# Substitutions in a nanobody against a Bacteroidales MmcQ/YjbR family DNA-binding protein

Target sequence: MDIETAREYCLAKKAVTECLPFDEYSLVMKVMNKMFVLIDLEGSNKICMKCDPEYAIELREHYSSIEGAYHFNKKYWNQIFLDGDVDDKLIKSLIDHAYEEVLKKFTKKMRAEYDALP

Starting nanobody (VHH): EVQLVESGGGLVQPGGSLRLSCAASGRTISGYVLAWYRQAPGKGRELVAGISSRGSTTYADSVKGRFTISRDNAKNTLYLQMNSLRPEDTAVYYCAALLSNLSDVSLLTDTDWEYWGQGTLVTVSS

Here is the predicted structure of the unmutated complex.
Amino acid sequence: MDIETAREYCLAKKAVTECLPFDEYSLVMKVMNKMFVLIDLEGSNKICMKCDPEYAIELREHYSSIEGAYHFNKKYWNQIFLDGDVDDKLIKSLIDHAYEEVLKKFTKKMRAEYDALP
Amino acid sequence: EVQLVESGGGLVQPGGSLRLSCAASGRTISGYVLAWYRQAPGKGRELVAGISSRGSTTYADSVKGRFTISRDNAKNTLYLQMNSLRPEDTAVYYCAALLSNLSDVSLLTDTDWEYWGQGTLVTVSS
């Protein structure tokens, strides 16, 4: 898939918005104002995603195009190249996983607000 | 690699003041976003205040107007001035650091921070 398809997949999820909190080339997908995906707009075909740390290690062992995210805590963030050895099914699964990892961190108040949204 | 060591915690009466310090070593903090978090017994860790590398500040609503975050890059140190302390401010206070140009720390979860201190206990009791 390309970065526009990845962006649209993120935005289709409940309570997802986007912003440019670092620079004009780092598009961040957030759920309830918490970052879960960063899409590089500079032509690298790179995205960064939150990940369970044990799963992140496993992914890096199996896929050459998956590594620790350059500008994030590498324990909890992977980066991937969309034109690498990862197929679209796995990319979507990893986006789903990143979204769920953030939801796990919601406070009781955030969860109530999230549940109230359509 | 950055190491963070908090100090200045202790026992204080309600309405009192404390100043926390977080000494950094290994690298200069000048490019880092810095924050104070706290964790009360039986509760999750929550953001108290954050300060960007350029000095932009963020405060939790519960401490706004009472706490002041500041940094001294020349001393490689982060501070939290806590005034008008209340019993609900009782917690272990942690400093955290991330190499980033982010100005809005509210976008971060606790797993986004690269470095954490070991914590300093603040007890507010009559």

The site on this MmcQ/YjbR family protein spanned strand residues including K34, M35, K50 and W77, the helical residue K105, and loops carrying P21, F22 and the stretch from Y70 to Y76. The starting binder engaged it through CDR3. Numbering is sequential along each chain and follows no antibody scheme. Every structure and binding outcome here came from computation, not experiment.

## T111D

Binder T111 rested against target Y76 and hydrogen-bonded through its backbone to target N73. As far as binding the target goes, T111D was predicted to be beneficial, and it was carried forward.

D111 kept both contacts and added salt bridges to target K50 and K105, although binder D110 lost its own bridge to K105. A carboxylate probably suited the space between two lysines better than a neutral hydroxyl.

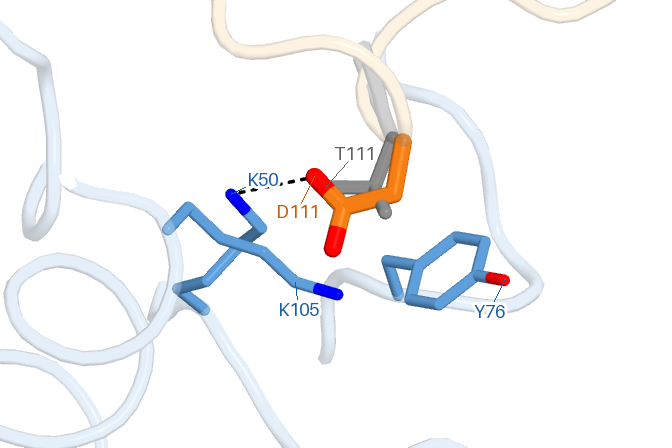
T111D near target K50, Y76 and K105, with the old side chain gray, the new one orange and target residues blue. Only one of the repeated predictions is pictured each time, with dashes for its possible hydrogen bonds; the discussion ignores those that don't recur across predictions.

## S100L, S106E and L107S

Binder S100 grazed target F22 and H71, S106 hydrogen-bonded to target N33 and K34, and L107 lay against target P21, N33 and M35. Assessed against the target, this variant showed essentially no change in predicted affinity and was not adopted.

L100 reached target M35 and L38, E106 lost the bond to target N33, and S107 met target K30 while keeping a backbone bond to M35. Gains and losses may have cancelled.

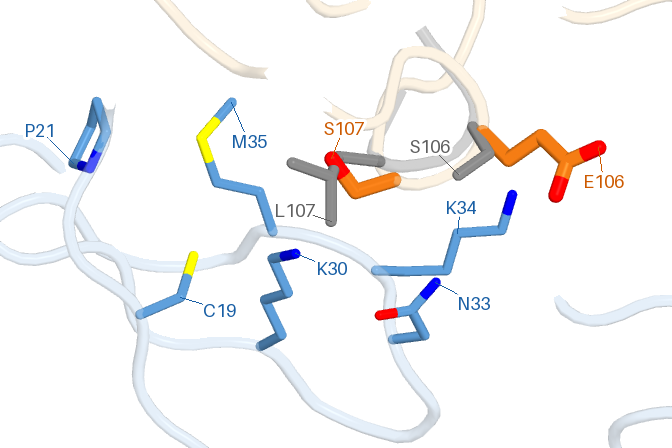
L107S and S106E near target P21, K30, N33, K34 and M35.

## D112T and W113F

Binder D112 formed a salt bridge with target K50 and a hydrogen bond with W77, while the W113 backbone bonded to target N73. The pair was a predicted winner for binding and joined T111D in the best design so far.

T112 gave up the bridge but kept the hydrogen bond, packed against target F72 and W77, and paired backbones with N73. F113 retained its backbone bond. Threonine plausibly fitted these aromatic surroundings better, though neither substitution was tested alone.

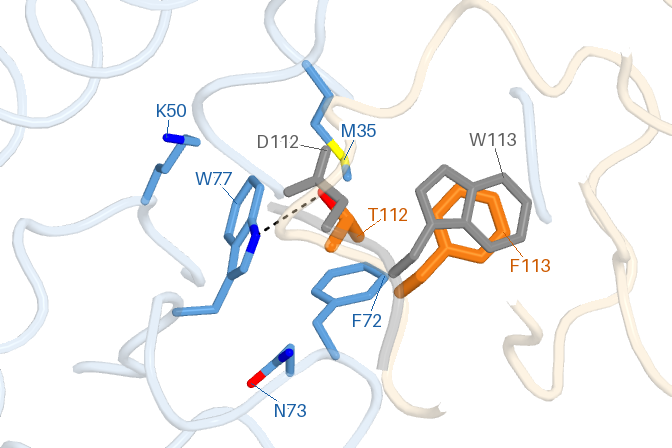
D112T and W113F near target K50, F72, N73 and W77.

## D110S

In the best design so far, binder D110 again formed a salt bridge with target K105. For binding, D110S was predicted to be strongly detrimental, and it was discarded.

S110 made no lasting contact, and binder L107 lost packing against target V28 and M35. Removing the charge probably loosened the surrounding loop.

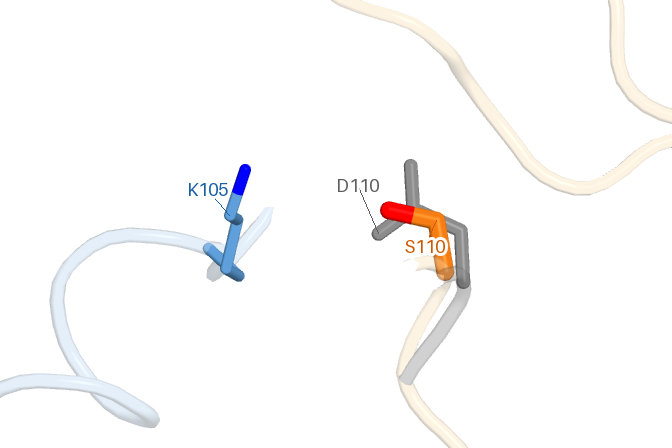
D110S near target K105.

## T109D and E114Q

Binder T109 lay against target K50 and K105, while E114 only brushed target N73. This variant registered a loss in predicted affinity and was set aside.

D109 formed a salt bridge with target K50, and Q114 bonded to the target H71 backbone and touched F72. Binder L107 lost contact with target V28, but the mostly favorable contact changes did not explain the result.

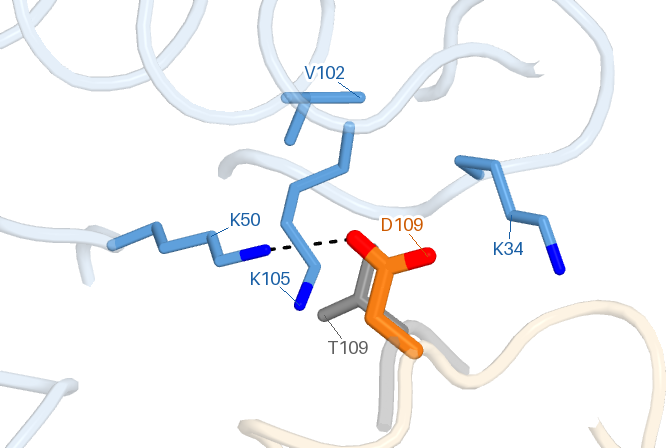
T109D near target K34, K50, V102 and K105.

## N101F and D104F

Binder N101 packed against target F22 and hydrogen-bonded to its backbone, whereas D104 scarcely reached target N33. The pair lost heavily in predicted binding and was dropped.

The binder could not be placed reliably on the target. Two bulky rings may have disturbed the loop, but their effects could not be separated.

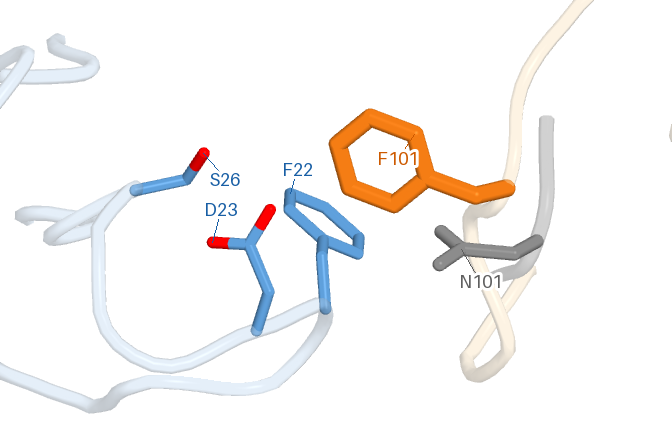
N101F near target F22, D23 and S26.

## L102Y and E114T

Binder L102 sat against target P21 and F22, and E114 made marginal contact with target N73. In terms of binding, the pair was predicted to be highly detrimental and was not kept.

Y102 touched target F22, M35, L38 and F72, while T114 stayed peripheral. However, binder N101 lost its hydrogen bond to target F22, and binder L107 left target V28 and K30. The larger ring may have gained contacts at its neighbors' expense, although E114T could have contributed.

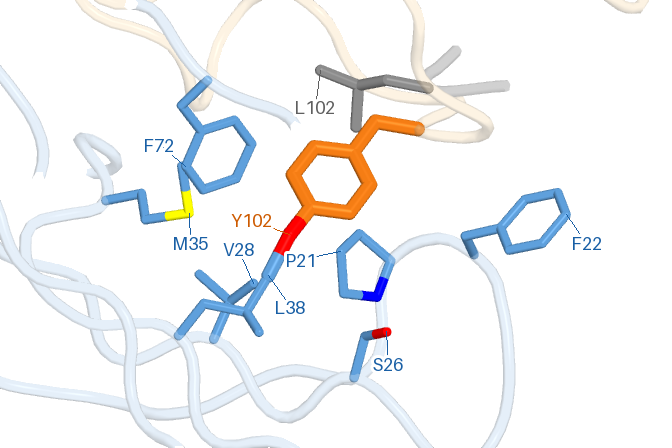
L102Y near target P21, F22, M35, L38 and F72.

## L98Y

Binder L98 packed against target F72. Variant L98Y showed a large loss in computed affinity, so leucine stayed.

Y98 exchanged that packing for a hydrogen bond to the target H71 backbone, and binder N101 and L107 lost nonpolar contacts. Accommodating the ring probably shifted CDR3.

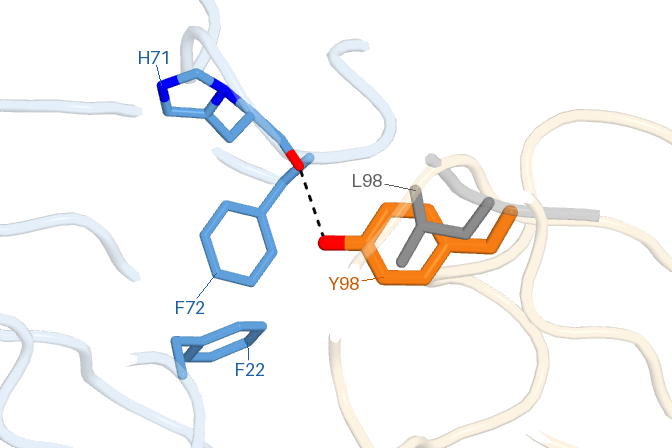
L98Y near target F22, H71 and F72.

## S103N

Binder S103 had no persistent contact with the target. The predictions made S103N about neutral for binding, and the best design so far was unchanged.

N103 also found no stable partner, which likely explains why exchanging small polar residues mattered little.

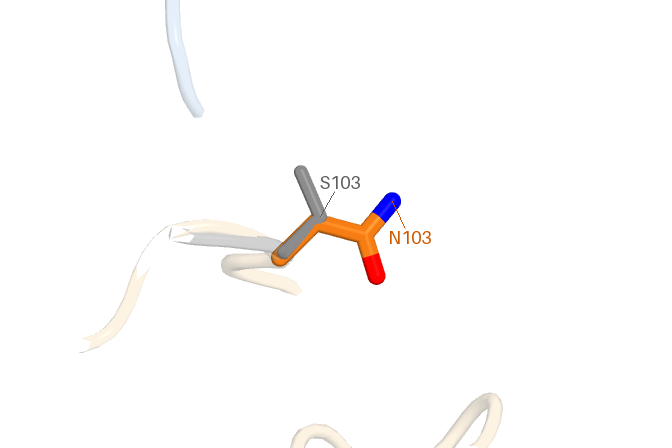
S103N, with no target residue close enough to be drawn.

## N101L

Binder N101 held target F22 through packing and a hydrogen bond to its backbone. Where binding was concerned, N101L was predicted to be detrimental, and it was rejected.

L101 kept neither contact. A leucine side chain cannot hydrogen-bond, and it apparently did not fit against the ring as asparagine had.

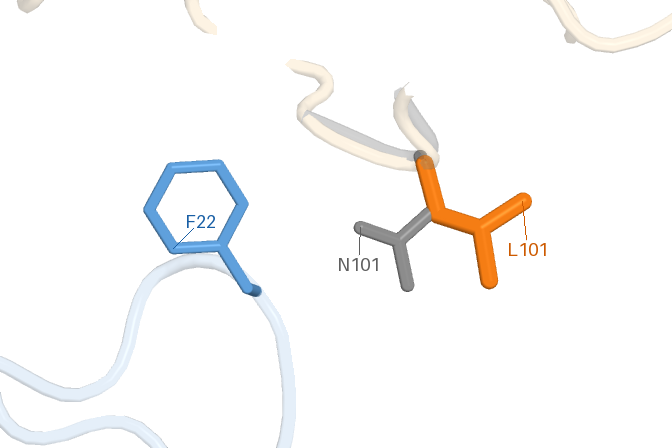
N101L near target F22.

## N101L, D104N and T112I

Binder N101 engaged target F22, and D104 skimmed target N33. Binder T112 packed against target F72 and W77 and hydrogen-bonded to N73 and W77. This variant showed a steep loss in predicted affinity and was discarded.

No dependable binding geometry emerged. N101L alone had cost less, suggesting further harm from the other substitutions, possibly because isoleucine lacks the hydroxyl that bonded to target W77.

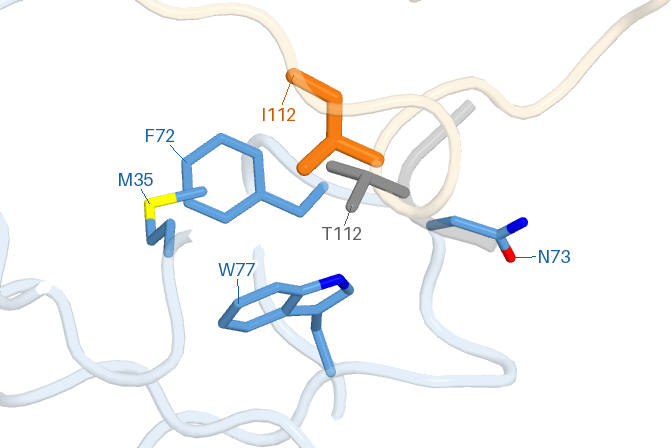
T112I near target M35, F72, N73 and W77.

## D111S

Binder D111 bridged target K50 and K105 and rested against Y76. D111S lost by a wide margin in predicted binding, so aspartate was retained.

S111 still touched target Y76 and hydrogen-bonded to K50, but both salt bridges disappeared. Together with T111D, this suggested that the position needed charge more than polarity alone.

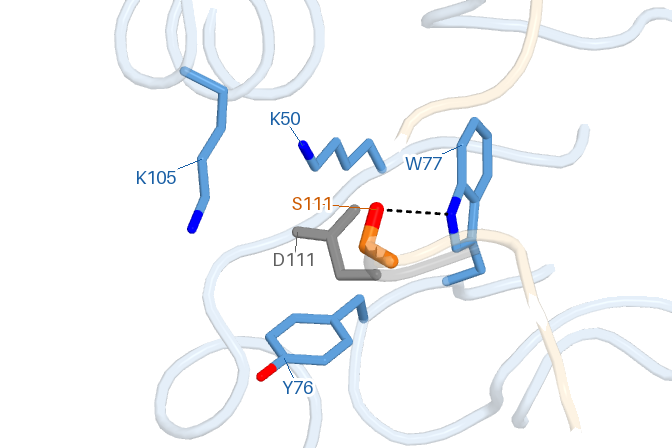
D111S near target K50, Y76, W77 and K105.

## D110L

Binder D110 paired with the positive charge of target K105. For binding the target, D110L was predicted to be severely detrimental and was not adopted.

The modelled complex was too uncertain to assign contacts. Since both serine and leucine fared badly here, the missing carboxylate was the likely common cause.

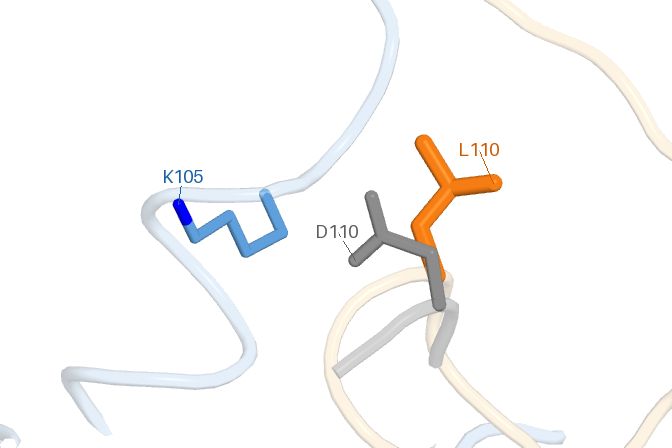
D110L near target K105.

## L107G

Binder L107 packed against target P21, V28, K30 and M35 and paired backbones with M35. Variant L107G gave a large loss in computed affinity and was dropped.

The binder had no well-defined placement. Serine had been tolerated here alongside other substitutions, so glycine's flexibility may have mattered as well as the lost packing, perhaps by unsettling the backbone pairing.

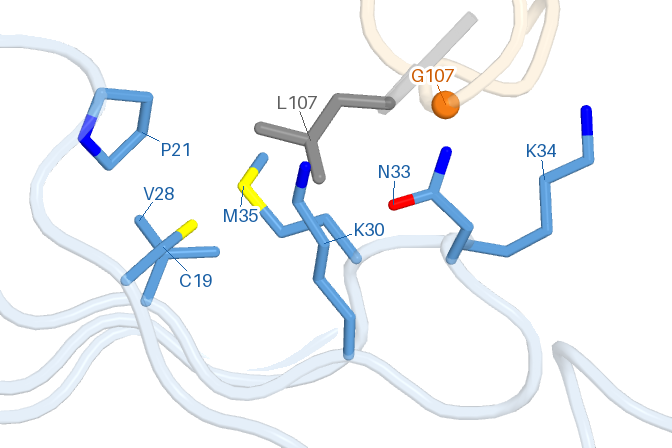
L107G near target P21, V28, K30 and M35.

## S100F, S103N and T109D

Binder S100 lightly touched target F22, S103 had no regular partner, and T109 lay against target K50 and K105. The combination was a predicted winner for binding, and all three substitutions were carried forward.

F100 packed against target L38, H71 and F72, N103 paired backbones with target P21, and D109 bridged target K34 and K50. Binder R54 in CDR2 also reached target F22, while binder N101 lost its hydrogen bond there. S103N had been neutral alone and T109D had appeared in a losing pair, so the added aromatic packing was a plausible contributor, but no variant isolated it.

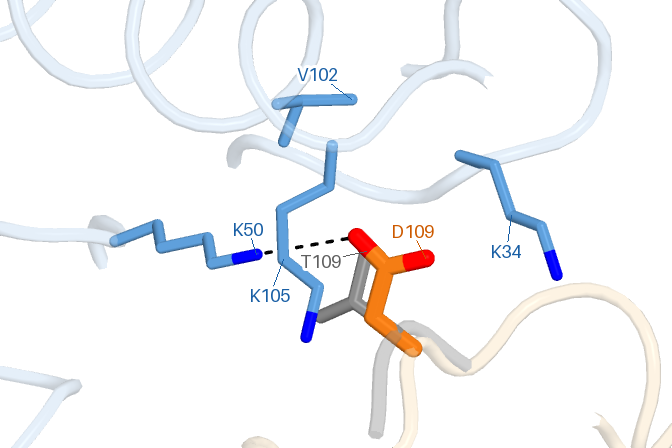
T109D beside target K34, K50, V102 and K105.

## L102R

Binder L102 now rested against target P21 alone. As far as binding goes, L102R was predicted to be strongly detrimental, and it was not kept.

R102 moved onto target F22, which lost its packing with binder R54 and N101. Binder L99 also lost a backbone bond to target H71. As with tyrosine, a larger side chain here may have displaced its neighbors.

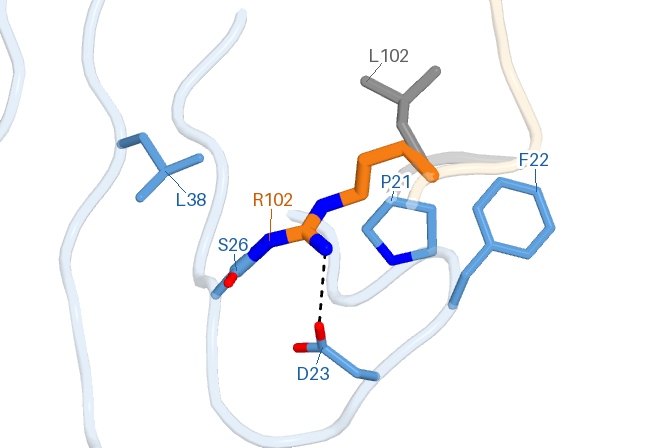
L102R near target P21, F22, D23, S26 and L38.

## The final design

The best design overall carried S100F, S103N, T109D, T111D, D112T and W113F. It was predicted to bind far better than the starting nanobody, and its interface was modelled with confidence.

Final sequence: EVQLVESGGGLVQPGGSLRLSCAASGRTISGYVLAWYRQAPGKGRELVAGISSRGSTTYADSVKGRFTISRDNAKNTLYLQMNSLRPEDTAVYYCAALLFNLNDVSLLDDDTFEYWGQGTLVTVSS

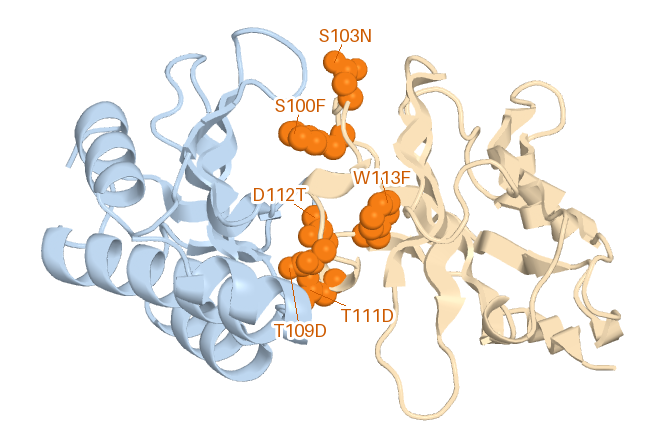
The final complex, with the target pale blue, the binder pale orange and side chains that differ from the start as orange spheres.

## What the predictions favored

The predictions favored an acidic CDR3 stretch facing target K34, K50 and K105. Single substitutions supported binder D110 and D111, whereas D109 was favored only in combination. Beside this stretch, threonine at binder position 112, introduced with F113, suited target F72 and W77.

On the nonpolar part of the site, the preferred design placed binder L98 and F100 against target F72, binder N101 against target F22, and binder L102 against target P21. Binder L107 supplied packing and a backbone bond to target M35.

The predictions argued against removing the charge at binder positions 110 or 111, placing glycine at 107, or making 101 hydrophobic. Variants with larger side chains at 98 or 102 also fared poorly, with new contacts coming at the cost of existing ones.